# Substitutions in a minibinder against a Priestia peptidoglycan-binding domain

The starting design is an 83-residue helical minibinder that lays helices 1 and 3 against a peptidoglycan-binding domain-containing protein from Priestia.

Target sequence: MLIKYGDRGNQVQLIQRMLIHLGYSLFGGADGIFGSSTLKAVEAFQQALYLQVDGLVGPKTLEKLYIKFNKTMF

Starting design: SNEAEEIAEEFFANFAKGNPEHERIARLVKGEVRGKDMNRMLVALVDPKSETARRYVDEIERKYGDNPKVREAVELARRIQAQ

Predicted starting complex, target first:
Amino acid sequence: MLIKYGDRGNQVQLIQRMLIHLGYSLFGGADGIFGSSTLKAVEAFQQALYLQVDGLVGPKTLEKLYIKFNKTMF
Amino acid sequence: SNEAEEIAEEFFANFAKGNPEHERIARLVKGEVRGKDMNRMLVALVDPKSETARRYVDEIERKYGDNPKVREAVELARRIQAQ
Repeated sequence: MLIKYGDRGNQVQLIQRMLIHLGYSLFGGADGIFGSSTLKAVEAFQQALYLQVDGLVGPKTLEKLYIKFNKTMF
Repeated sequence: SNEAEEIAEEFFANFAKGNPEHERIARLVKGEVRGKDMNRMLVALVDPKSETARRYVDEIERKYGDNPKVREAVELARRIQAQ
């Protein structure tokens, strides 16, 4: 599974909601459209978590998103 | 919070779509585990080879092992991890 710039739908919206909860600013909020602000937020997240900064939401980025989200929300 | 639990359930359902093993696991654990353990099971399916994934499945088994639905979900998750 790989979610990237130009994608849209429920999976994109859920990623956006997690990023917003983690403190990242998204123009347009969690609108389900992987645009420039979502890309920048993903890149910033990847940099903060010492991942490869490629703007692609693959298994490792998703894992880190869920781990951080779980720690902040539960 | 309710929002965090909603996100975990929605993402699990969307992640599982089109994968029969993931769909089975999602159905087995829905309503059977607490929200953070739902999210832990999802992490175990997203990156099944990681040490975190193995630890989370072990923790779920310890907490819910008497529940036959959760026991089946754990067995399926471990099968995926072994692939």

Helix 1 runs from the target's Q11 and L14, past R17 and H21, to F69, M73 and F74. Helix 3 covers the target's L62, Y66 and N70, and the loop after it reaches K60 and E63. The structures and binding outcomes here are all predictions, with no affinity measurements behind them. Each mutant is built on the reference, the best design so far, and compared with it.

## The middle of helix 1

With F11A, predicted binding is much stronger. The binder's phenylalanine lies against the target's Q11, L14, L62 and Y66, whereas alanine only grazes L14, M18 and Y66. Binder I7 now reaches target M18, and binder K36 engages target N70 and M73, although binder A4 and E5 lose target F74 and binder N14 loses its backbone hydrogen bond to target Q11. The ring may be too bulky to let the helices settle. This mutant becomes the reference.

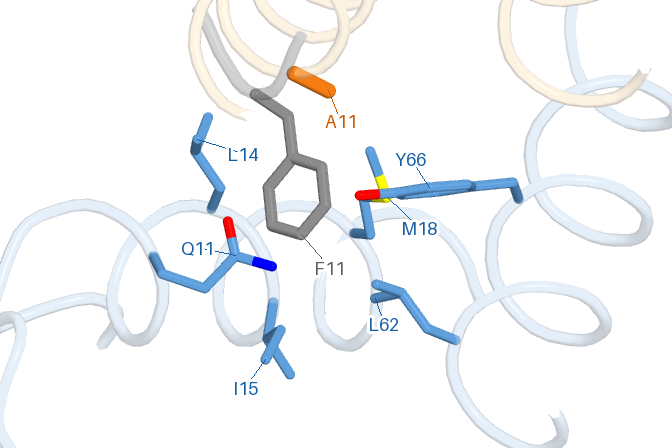
F11A near the target's Q11, L14, M18, L62 and Y66, with the old side chain gray, the new one orange and target residues blue. Here and below, any dashes link polar atoms that lie close in one sampled model; some don't hold up in repeat predictions, and the text doesn't count them.

## The start of helix 3

R40K is predicted to weaken binding greatly. Either side chain at this helix 3 position only brushes the target's N70, so the direct contacts explain little. Binder K36 does lose its contact with target N70 and its hydrogen bond to the M73 backbone, suggesting an indirect effect. The reference keeps R40.

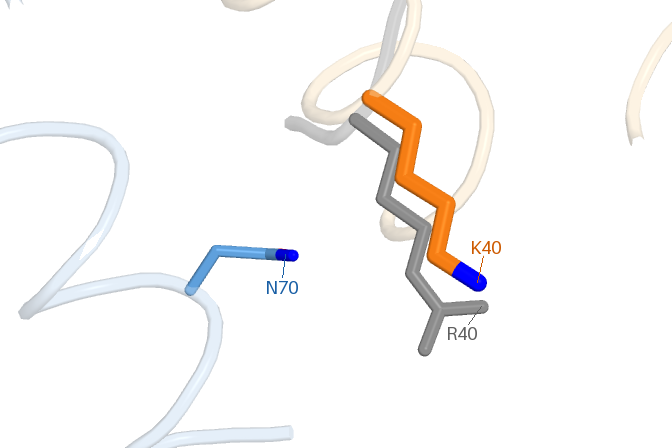
R40K beside the target's N70.

K36Q is also predicted to bind far worse. The lysine rests against the target's N70 and M73 and hydrogen-bonds to the M73 backbone, while the shorter, neutral glutamine contacts F74 instead. Binder A4 and E5 regain target F74, and binder E3 hydrogen-bonds to target H21, but these gains apparently do not compensate in this arrangement. K36 stays.

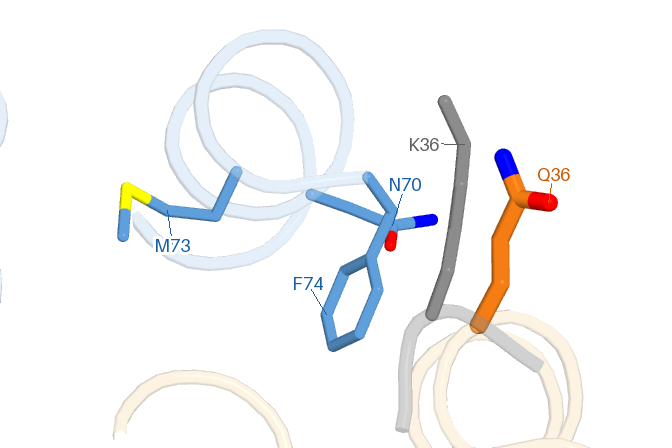
K36Q with the target's N70, M73 and F74.

G35P is predicted to be tolerated, with no clear gain. Proline, like glycine, makes only a glancing contact with the target's M73, and packing against that methionine passes from binder A4 to A8. The ring seems to find little to grip in this pose, and it is not carried forward.

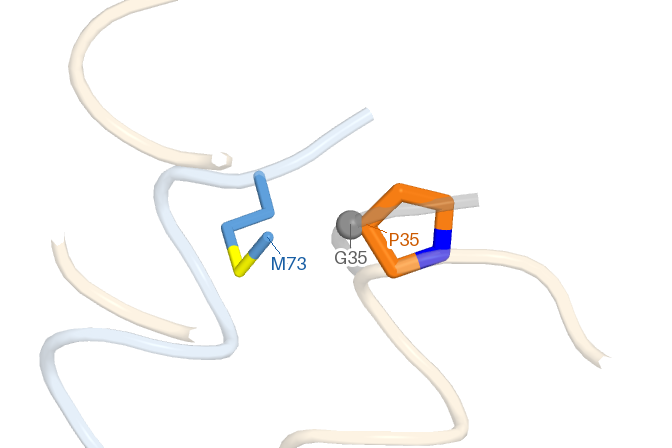
G35P near the target's M73.

## The hydrophobic face and its borders

The double mutant A8V/V46M is more likely to bind, by the model. In helix 1, valine 8 sits against the target's F69 and F74, where alanine only skims F69 and M73. In helix 3, methionine 46 keeps the valine's contacts with target E63 and Y66 and extends to L62. Binder E3 gains a hydrogen bond to target H21, and binder A4 and E5 meet target F74, while binder K36 gives up its earlier contacts with target N70 and M73. Both larger side chains plausibly fill hydrophobic space, but their contributions cannot be separated. The pair enters the reference.

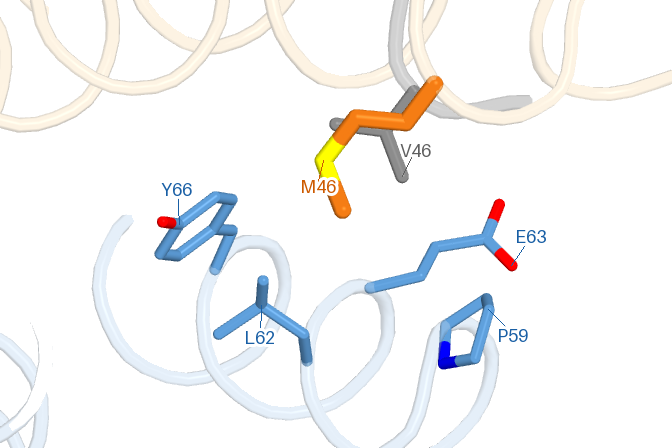
V46M against the target's P59, L62, E63 and Y66.

A4V is predicted to be severely damaging. Valine touches the same target residues as alanine, F69, M73 and F74, but hydrogen bonds from binder E3 to target H21 and from the binder K36 backbone to target N70 disappear. The branched side chain probably crowds this site near the start of helix 1. A4 is retained.

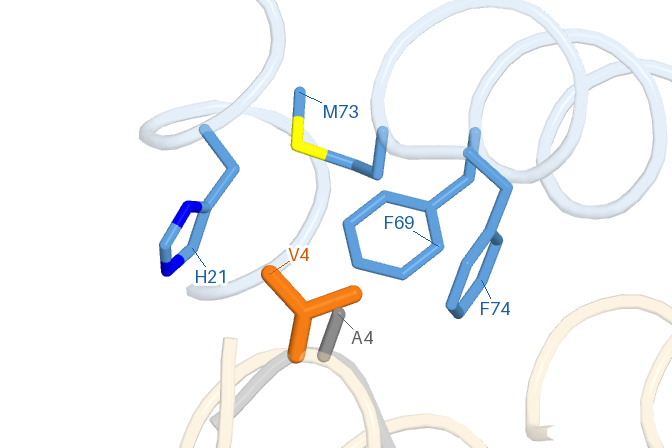
A4V among the target's H21, F69, M73 and F74.

On this reference, R40K gives weaker predicted binding. Both side chains again lie at the fringe of the target's N70, and no other contact changes, so the contacts leave the loss unexplained. The substitution is set aside.

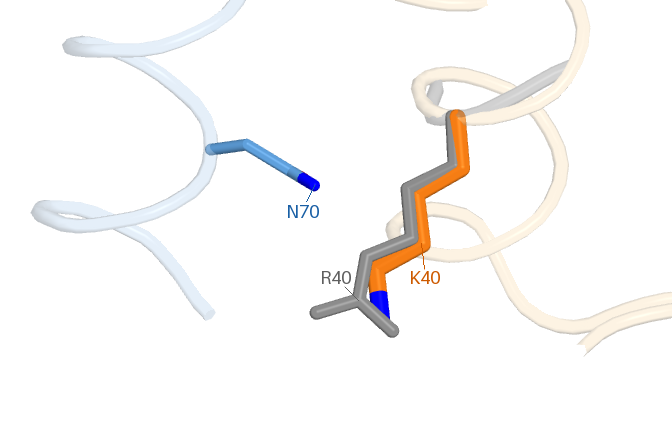
R40K next to the target's N70.

D47L is much less likely to bind, by the model. In the loop after helix 3, the aspartate sits near the like-charged target E63, and leucine replaces that repulsion with packing. However, binder M46 loses target E63, and binder V43 shifts from target I67 to Y66, while binder K36 and N39 gain contacts with target N70. Disturbed helix 3 packing may outweigh any electrostatic relief. D47 remains.

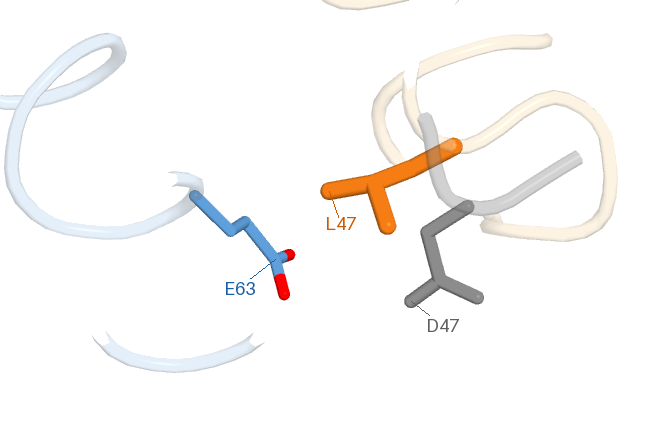
D47L facing the target's E63.

E5R leaves predicted binding about the same. The glutamate in helix 1 leans on the target's F74, and arginine scarcely reaches it. Neither that contact nor the charge appears to matter much, and the reference keeps E5.

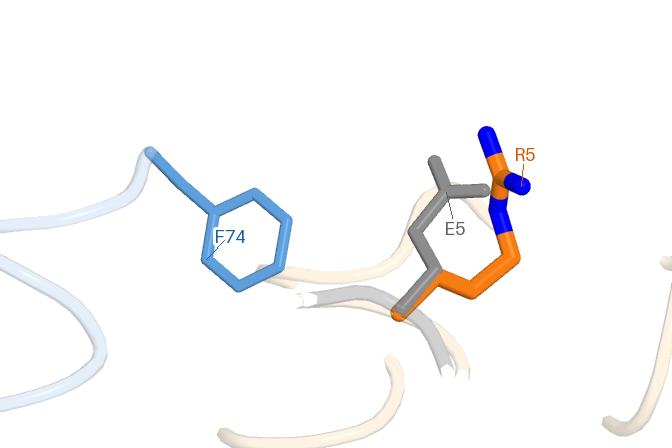
E5R near the target's F74.

## Around Q11 and the Y66–N70 stretch of the target

For S1R/N14S/N39Q, predicted binding is far weaker. The binder's N-terminal serine grazes target M73, whereas arginine has no lasting contact. In helix 1, serine 14 loses the asparagine's hydrogen bond to target Q11. In helix 3, glutamine 39 keeps target N70 and adds packing and a hydrogen bond at Y66, the latter to its backbone. Binder E3 also gains a salt bridge to target R17. The lost Q11 bond is a possible cause, but no single substitution can be blamed, and none is kept.

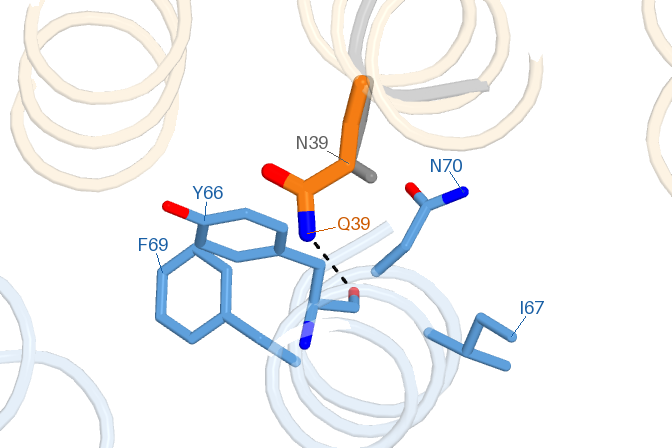
N39Q with the target's Y66, I67, F69 and N70.

N14W/K36T is predicted to be tolerated, without an advantage. Tryptophan trades the hydrogen bond to target Q11 for broad contact with the target's M1, I3, Q11, L14 and L62. Threonine preserves the lysine's backbone hydrogen bond to target N70 and its contact with F74, and adds another hydrogen bond to N70. Packing may compensate for the lost Q11 bond, or the two substitutions may offset each other. The reference is unchanged.

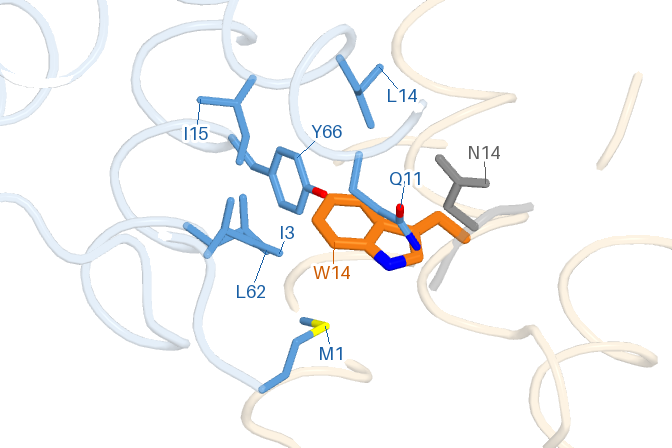
N14W beside the target's M1, I3, Q11, L14 and L62.

Y56W makes no appreciable difference to predicted binding. The tyrosine in helix 4 only just reaches the target's I67, and tryptophan has no persistent target contact, as fits a peripheral position. Y56 stays.

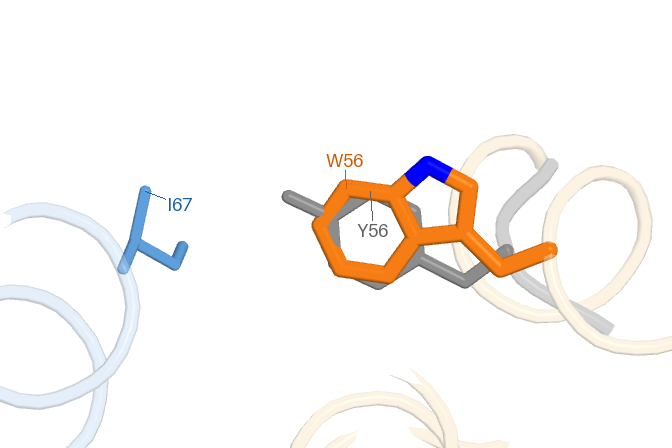
Y56W with the target's I67.

N39M/R40K/N67S is predicted to strengthen binding. Methionine 39 keeps the asparagine's contact with target N70 and also lies against Y66, a suitable partner for its flexible, nonpolar chain. Lysine 40 remains marginal to target N70, and binder loop position 67 stays off the interface. Binder E3 gains a salt bridge to target R17, while binder V8 loses target F69. N39M is the likeliest contributor, given how R40K fares alone, but it is not tested separately. All three enter the reference.

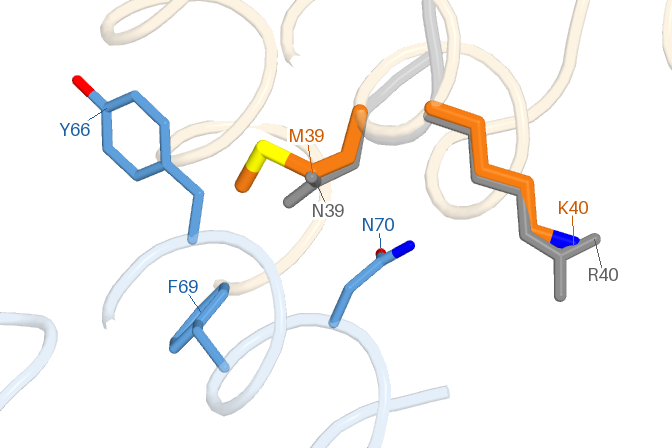
N39M and R40K near the target's Y66, F69 and N70.

## Around the target's H21 and C-terminus

On this reference, K36Q is predicted to be neutral. Glutamine and lysine both contact the target's F74 and hydrogen-bond to N70 through their own backbone. Unlike in the earlier comparison, the lysine has no bond to target M73 to lose, which may explain the tolerance. K36 is kept.

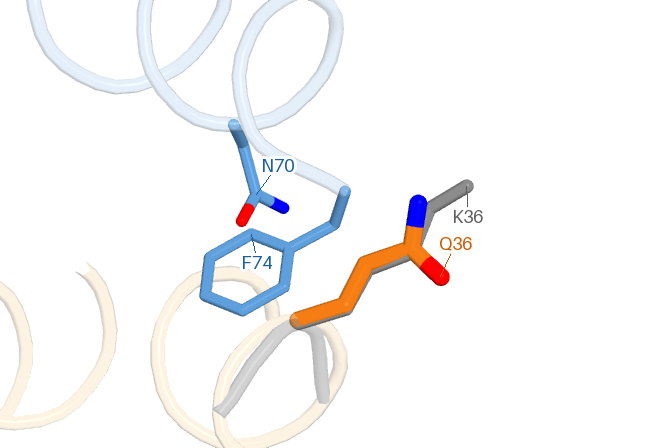
K36Q beside the target's N70 and F74.

E3I is predicted to bind far worse. The glutamate in helix 1 forms a salt bridge with the target's R17, and both hydrogen-bonds to H21 and rests against it. Isoleucine can supply neither polar interaction, a likely reason for the loss, though the mutant's pose is too uncertain to assign new contacts. E3 stays.

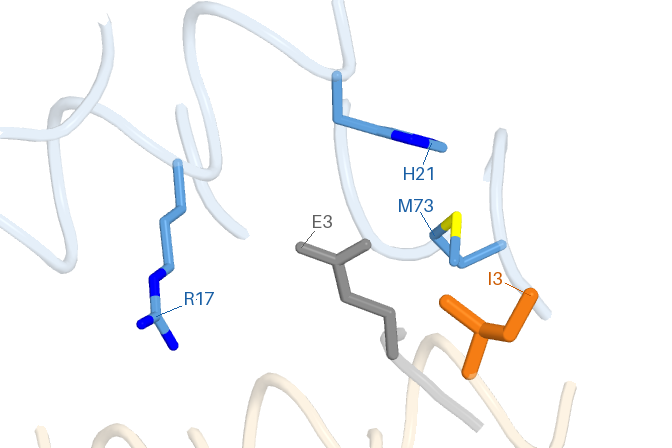
E3I with the target's R17, H21 and M73.

A4V/E5D is predicted to weaken binding sharply. Valine again keeps the alanine's contacts with target F69, M73 and F74, while the shorter aspartate largely withdraws from F74. Since A4V is predicted to be damaging alone and E5R gives up the same contact harmlessly, crowding at position 4 is the likelier cause. Neither substitution is kept.

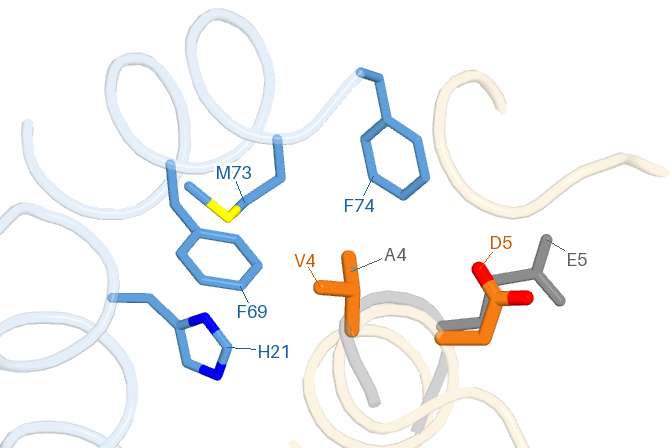
A4V and E5D near the target's H21, F69, M73 and F74.

G35P on this reference is predicted to be advantageous. Glycine only grazes the target's N70 and F74, whereas the proline ring sits against F74. The earlier, neutral proline lacks this contact, so the intervening substitutions may have brought the aromatic ring within reach. This mutant becomes the reference.

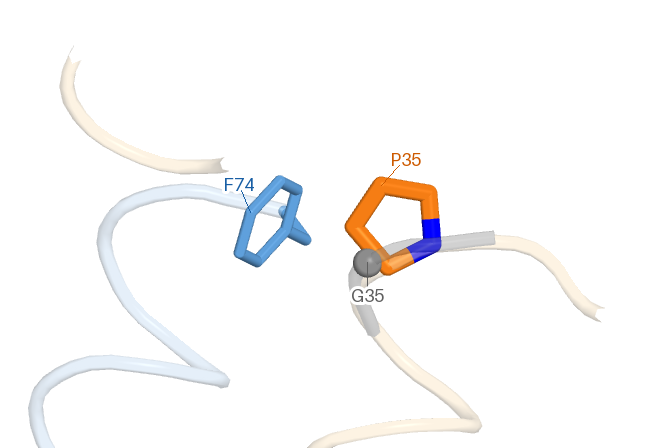
G35P against the target's F74.

## What the target favors

The best design carries A8V/F11A/G35P/N39M/R40K/V46M/N67S. It is predicted to bind far better than the starting design, and its modelled interface is confident.

Final design: SNEAEEIVEEAFANFAKGNPEHERIARLVKGEVRPKDMMKMLVALMDPKSETARRYVDEIERKYGDSPKVREAVELARRIQAQ

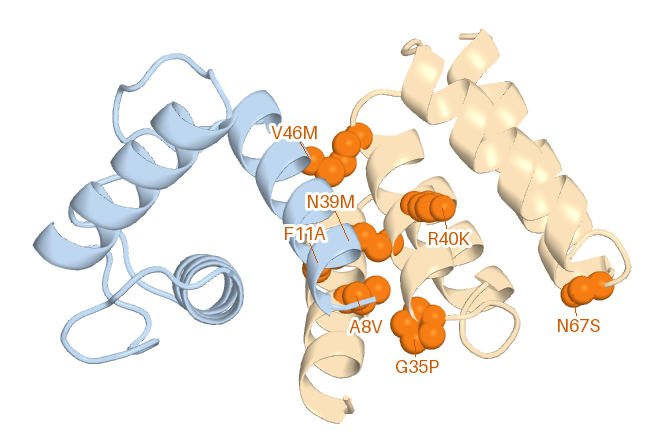
The final complex, with the target pale blue, the binder pale orange and side chains that differ from the start shown as orange spheres.

On helix 1, the predictions favor alanine at binder position 4, against target F69, M73 and F74, and at position 11, beside target Y66. Between them, binder I7 covers target L14, R17, M18 and F69, and binder V8 meets target F74. Polar contacts flank this patch: binder E3 and E10 form salt bridges with target R17, E3 also engages target H21, and binder N14 hydrogen-bonds to target Q11.

On helix 3, the predictions favor a nonpolar face. Binder M39, L42 and M46 surround target Y66, binder V43 meets target E63 and I67, and binder P35 helps once it reaches target F74. Support for V8, M39 and M46 comes only from combined substitutions. Binder position 36 accepts glutamine when its hydrogen bond to the target comes from the backbone, and positions 5 and 56 tolerate the changes tried.

The predictions argue against valine at binder position 4, phenylalanine at 11, isoleucine in place of the acid at 3, R40K on its own, and leucine at 47, even though it removes a like-charge pairing.